User: The target is a PAS domain-containing protein from Rhodospirillales, possibly just one domain of it, and the binder is a 63-residue minibinder.

Target: MNESHFTDPSLWDGEVLYLPRPTGRSQMIATVHAYWHGRRGGKKFPTRGDIDPLALGPALLPYLSLVTIERDPFRVQYRLVGTEVARFYGAEMRGRWVDQMNDIWPHQDIVDTHETYRRIVESGAPQFGLSLIEWQERPDHIFEFARFPIAEDGTTITHCLGLDDFTMIEPARGCAV

Starting binder: MTKRELAEIIRLLRRLFRSRLRAYIRARGVRTRRAYRRAVAEFRRSRFSRRIDRIIRFVERLA

A model of the two together, with the target as the first chain:
Amino acid sequence: MNESHFTDPSLWDGEVLYLPRPTGRSQMIATVHAYWHGRRGGKKFPTRGDIDPLALGPALLPYLSLVTIERDPFRVQYRLVGTEVARFYGAEMRGRWVDQMNDIWPHQDIVDTHETYRRIVESGAPQFGLSLIEWQERPDHIFEFARFPIAEDGTTITHCLGLDDFTMIEPARGCAV
Amino acid sequence: MTKRELAEIIRLLRRLFRSRLRAYIRARGVRTRRAYRRAVAEFRRSRFSRRIDRIIRFVERLA
């Protein structure tokens, strides 16, 4: 078999396809990316005070999320969840921990895991990907997302601003052939 | 991302699929062509196979 020696589990974790750059098909992601970049100025990361999700406007706010990231132990908590994010997952998420969400959705193959957030802490860079998520009895929805690190002290990542572009969902019906 | 970059992503995903299929076949201990075809059909119905195929098709549409 003339295969490459490369098998990269960091590219595909079973739930998320991580991309080195955004696809270019999401205007929402491009907008949030430019905002995050502009707010950090010359710093490696913006601070929490540099980032105001409301400033991104009513068209984007429903698709935004903001989490805090704790260490020792590693835990992630939802602080702000846009209405479309909450609607898509079918649960109230604000104030909940990522490790608690898997307990809430026993019949869903929905995974918002620590893996996404561990990767961004390790890379120290914006994260882009495609998420395949089953929603109720209509499985195989695909959407593009981005995650942007925020460091309260300028060095240690403490928050993550997220954008889930659900307007680019490809419904399973389109792929039934 | 460019069309070339998207094509590279697709190639990597297909390589992962083949690697997982080979591992599945080895674990099954398949010794006949009929058993091989049956094992491939089983693997293609798996959650992993369906999901990676969906992602590949989606990325193909972006290119």

What is the site like?

Reply: All structures and binding outcomes here come from computation, not measurement. The target offers a hydrophobic patch, including F6, W12, L17, L130 and I142, bordered by acidic residues and a loop spanning L19 to R25. Binder helices 1 and 3 cover it. Below, mutated residues are the binder's and their contact partners are the target's. Each step is compared with the parent, the best design so far.

User: Step 1 is M1F+A63Y. M1 lies along the loop from L19 to T23, while A63 grazes R25. What happens?

Reply: The pair is predicted to impair binding severely, with no reliable docking. One or both rings may be too bulky beside this loop.

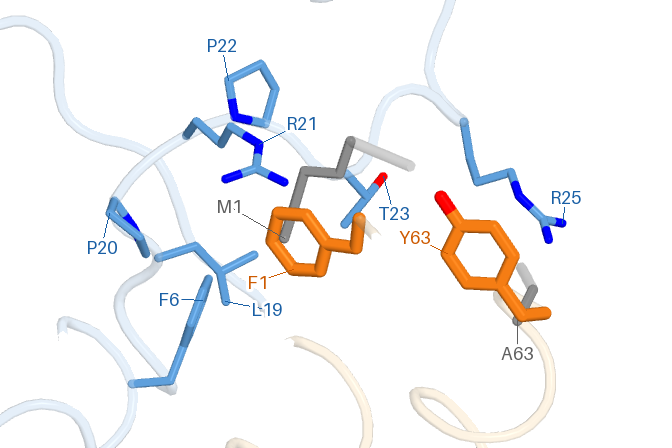
M1F+A63Y near target L19 to T23 and R25, with old side chains gray, new ones orange and target residues blue. Only one of the repeated predictions is pictured each time, with dashes for its possible hydrogen bonds; the text counts only contacts that most of the models share.

User: Step 2, M1G+L62S, changes M1 again, along with L62, which touches T23 and R25.

Reply: Predicted binding is greatly impaired, and the binder's placement becomes uncertain. Both replacements are small, so they probably strip packing from the target loop.

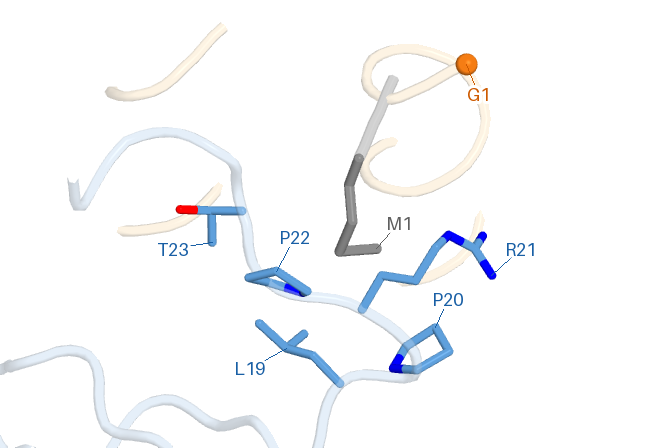
M1G overlaid on the parent's pose, beside target L19 to T23.

User: What about step 3, I9V+F58N? I9 touches L17, and F58 rests against L130, I142 and E170.

Reply: This is predicted to impair binding sharply. No convincing complex forms, perhaps because valine and the small, polar asparagine cover less hydrophobic surface.

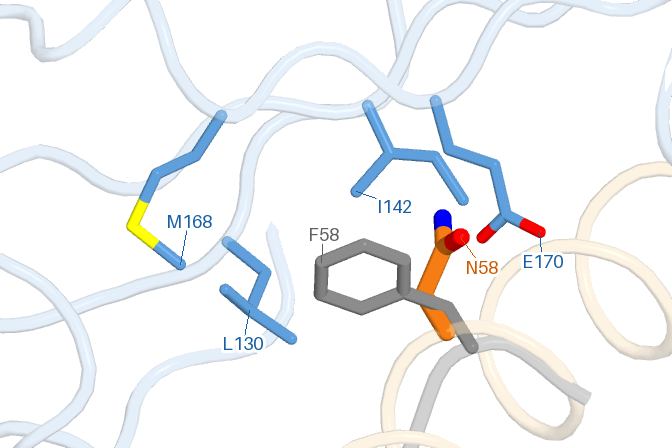
F58N overlaid on the parent's pose, near target L130, I142 and E170.

User: Step 4 is L16H+I55Y+F58K. Besides F58, it alters L16, on W12, and I55, which contacts W12, L17, L132 and I142.

Reply: A large impairment is predicted, without a dependable binding mode. Adding polarity, bulk and charge to the hydrophobic face probably disrupts it.

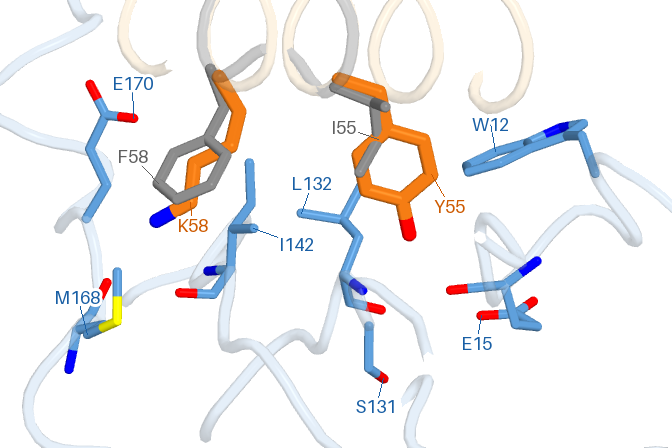
I55Y+F58K overlaid on the parent's pose, near target W12, L132 and I142.

User: Step 5, I55Q+A63V, changes that central I55 and the A63 beside R25.

Reply: Together they are predicted to impair binding heavily, leaving no trustworthy placement. Burying glutamine's amide among hydrophobic residues is a plausible cost.

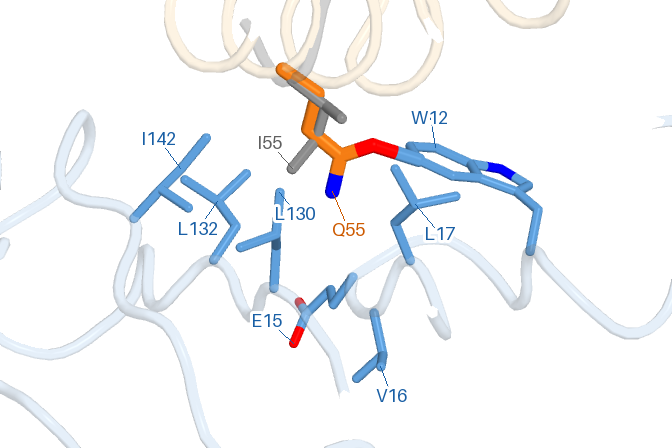
I55Q among target W12, L17, L132 and I142.

User: Step 6 is R22E+R54M+L62Y. R22 has no stable partner, R54 forms a salt bridge with D140, and L62 touches T23 and R25.

Reply: The combination is predicted to impair binding. M54 keeps packing but cannot form the salt bridge, Y62 touches only R25, and binder R47 loses its pairing with D109. These losses may add up.

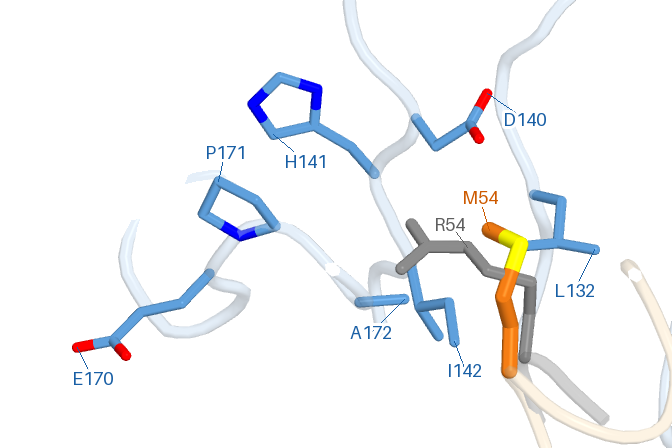
R54M near target L132, D140, I142 and A172.

User: And step 7, R22H+R51F? Unlike the unengaged R22, R51 pairs with E15 and hydrogen-bonds to the G14 and L132 backbones.

Reply: Predicted binding is impaired. F51 lies against E15, V16 and L132, and the binder shifts. A new salt bridge from binder R50 to D140 apparently cannot replace the lost polar contacts.

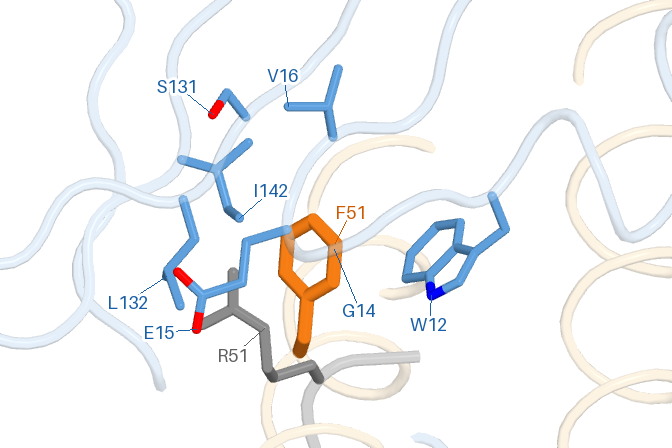
R51F near target G14, E15, V16 and L132.

User: Step 8 is L12F+I55M+F58Y. L12 touches F6 and L11, while I55 and F58 cover the patch around I142.

Reply: This is predicted to improve binding and becomes the parent. F12 additionally reaches T7, D8 and P9, M55 exchanges L132 for L130, and Y58 retains L130 and I142. Broader packing probably helps, though no single mutation can take the credit.

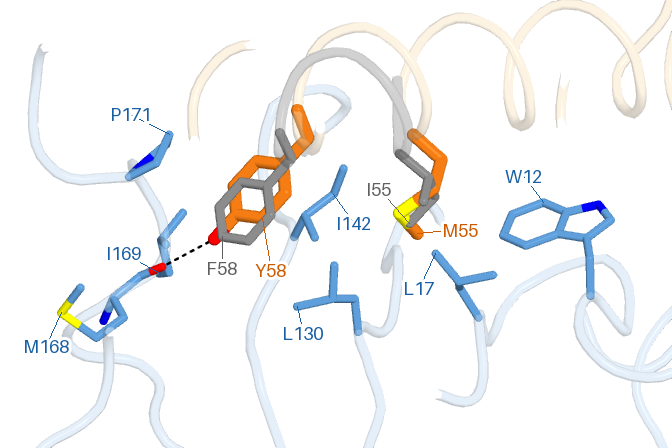
I55M+F58Y against target W12, L17, L130 and I142.

User: Step 9 is I9Y+R51Y. I9 now touches F6, L17 and L19, and R51's contacts include a salt bridge with E134.

Reply: The two tyrosines are predicted to impair binding severely, and docking becomes unreliable. Crowding at binder position 9 or lost charge at 51 could be responsible.

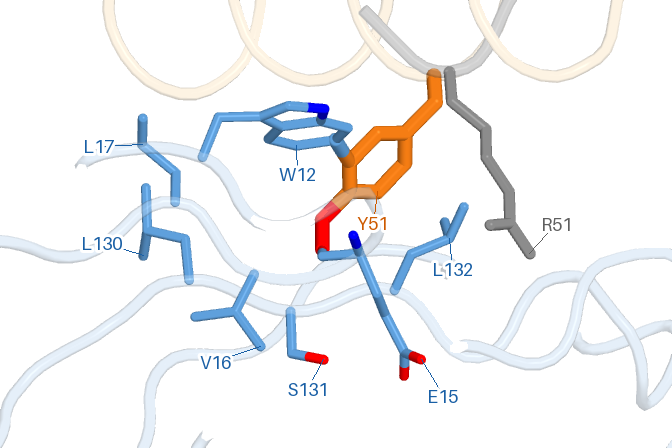
R51Y near target W12, E15 and L132.

User: What of step 10, L16F+R54L+M55L? L16 touches P9 and W12, R54 pairs with D140, and M55 spans W12, L17, L130 and I142.

Reply: Modelled binding is greatly impaired. F16 and L55 each retain only W12, and L54 has no salt bridge. Leucine at 55 may lack the shape to reach across the patch.

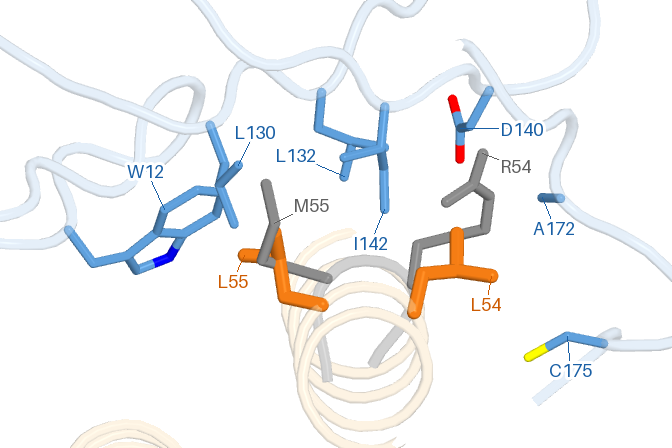
R54L+M55L near target W12, L130, D140 and I142.

User: Step 11 is E8R+R54L. E8 rests on F6, and R54 pairs with D140.

Reply: Predicted binding is essentially unchanged, so the parent stays. R8 touches target M1 and F6 and pairs with E3. L54 contacts L132, D140 and A172, while binder R50 takes over the D140 salt bridge, possibly compensating.

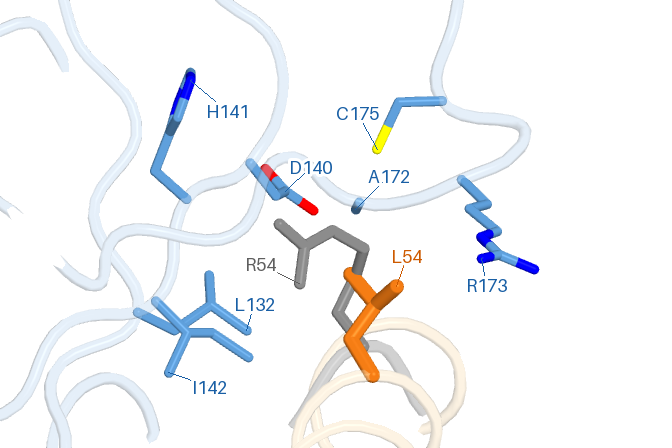
R54L near target L132, D140 and A172.

User: Step 12 is I52L+A63I. The old residues only brush W12 and R25, respectively.

Reply: The pair is predicted to improve binding, and both are carried forward. L52 now settles against W12 while I63 remains peripheral, suggesting, without isolating it, a benefit from better packing on the tryptophan.

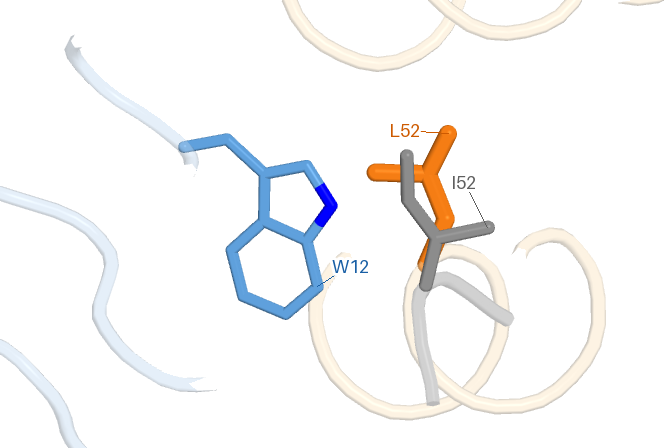
I52L beside target W12.

User: Step 13 is E8A+Y58H. E8 touches F6 and hydrogen-bonds to S4; Y58 touches L130 and I142 and hydrogen-bonds to the M168 backbone.

Reply: Binding is expected to stay about the same, and neither is kept. A8 still meets F6, and H58 still covers L130 and I142. That packing may matter more than the two lost hydrogen bonds.

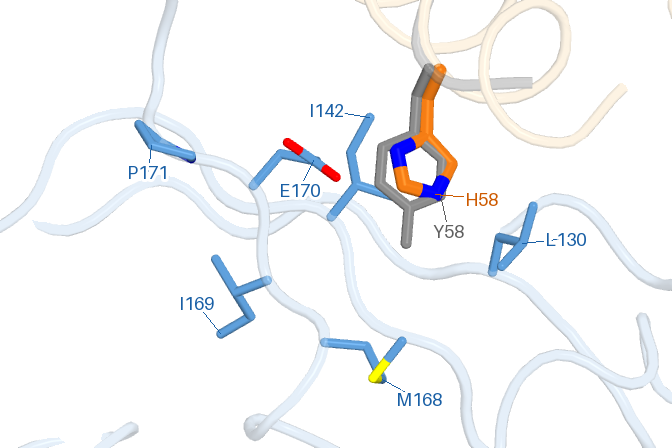
Y58H near target L130, I142 and M168.

User: How about step 14, I9Y+M55S? I9 contacts F6 and L19, and M55 spans the central patch.

Reply: A severe impairment is predicted, with no settled complex. Serine probably leaves a gap, and tyrosine may not fit isoleucine's space.

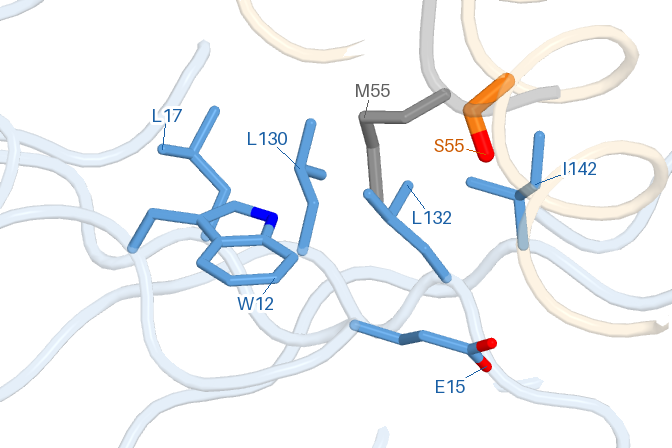
M55S among target W12, L17, L130 and I142.

User: Step 15 is E5L+L6P+M55R. Besides the central M55, it changes E5, paired with R21, and L6, which skims R25.

Reply: These are predicted to impair binding drastically, and no credible docking emerges. Proline could distort helix 1, while arginine would put a charge in the hydrophobic center.

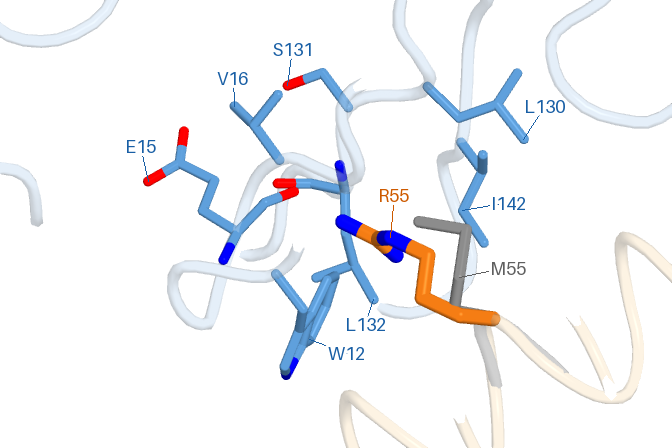
M55R overlaid on the parent's pose, near target W12, L130 and I142.

User: Step 16 is E5Y+D53V. E5 has that R21 salt bridge, and D53 has no lasting target contact.

Reply: Predicted binding improves, making this the parent. Y5 lies against F6, P20, R21 and T23 and hydrogen-bonds to the R21 backbone, while binder M1 releases L19 to R21. V53 gains no steady contact, so the ring is the likelier contributor.

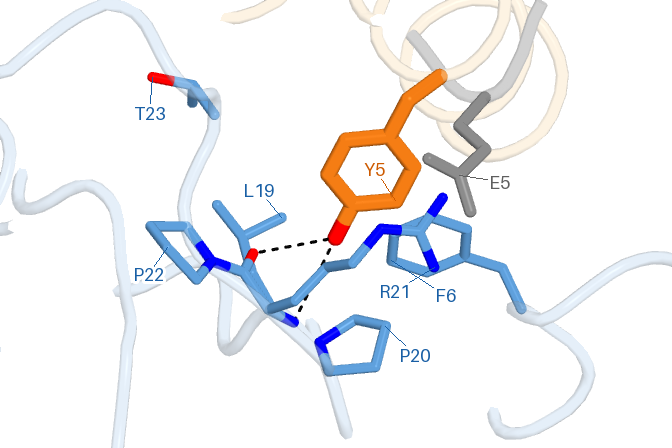
E5Y against target F6, P20, R21 and T23.

User: Step 17 is R47K+R51L+Y58F. Both arginines pair with D109 and E134, and Y58 hydrogen-bonds to the M168 backbone.

Reply: The trio is predicted to impair binding greatly, leaving the placement unresolved. Lysine keeps its charge and the starting binder docks with F58, so R51L is the main suspect.

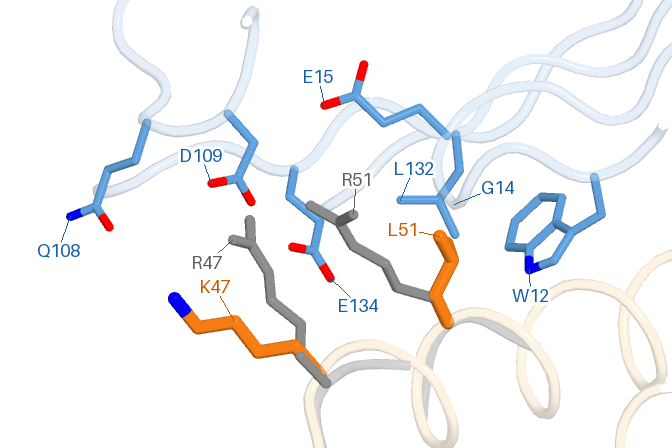
R47K+R51L overlaid on the parent's pose, near target E15, D109 and E134.

User: Step 18 is Y5E+R54L. Y5 covers F6 and the loop around R21, and R54 pairs with D140.

Reply: This is predicted to impair binding. E5 regains the R21 salt bridge, and L54 touches L132, D140 and A172. Since step 11 tolerates R54L, losing the tyrosine probably matters, although the backgrounds differ.

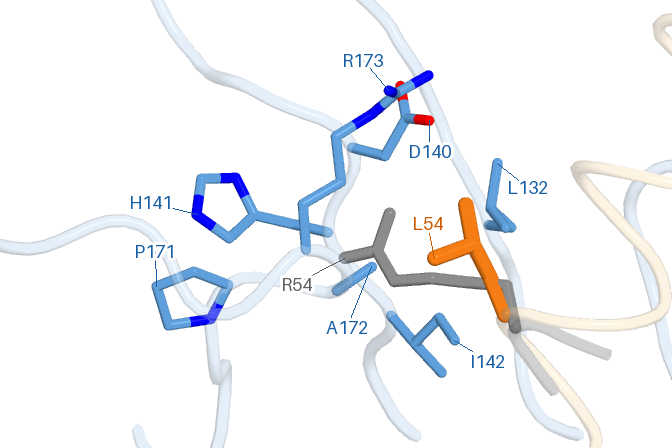
R54L beside target L132, D140 and A172.

User: Which design is best overall?

Reply: The step 16 design, carrying E5Y+L12F+I52L+D53V+I55M+F58Y+A63I, is predicted to bind far better than the start.

Final binder: MTKRYLAEIIRFLRRLFRSRLRAYIRARGVRTRRAYRRAVAEFRRSRFSRRLVRMIRYVERLI

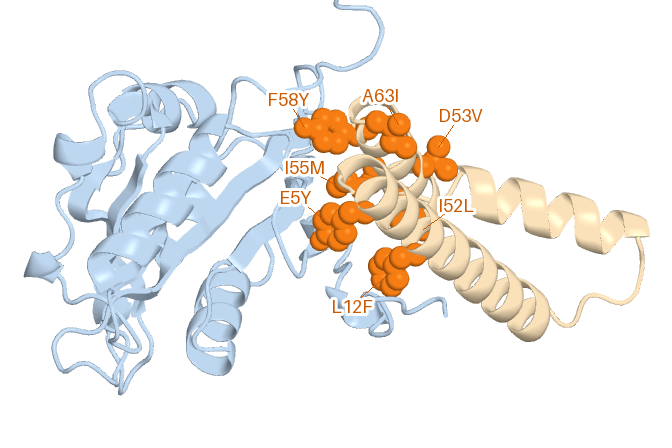
The final complex, with the target pale blue, the binder pale orange and side chains changed from the start as orange spheres.

User: What does this target want from a binder?

Reply: The predictions favor a fitted hydrophobic center: methionine at binder position 55 across target W12, L17, L130 and I142, leucines at 16 and 52 against W12, and isoleucine at 9. Around it they favor aromatic rings at 5 and 12 on the target's loops, a ring at 58 over L130 and I142, and leucine at 62 beside R25. Arginines suit the acidic rim, especially at binder position 51, while 54 appears more forgiving.

Because the mutations come in groups, individual effects remain inferences. Still, the predictions argue against polar or charged residues at 55, asparagine or lysine at 58, tyrosine at 9, proline in helix 1 and removing the charge at 51.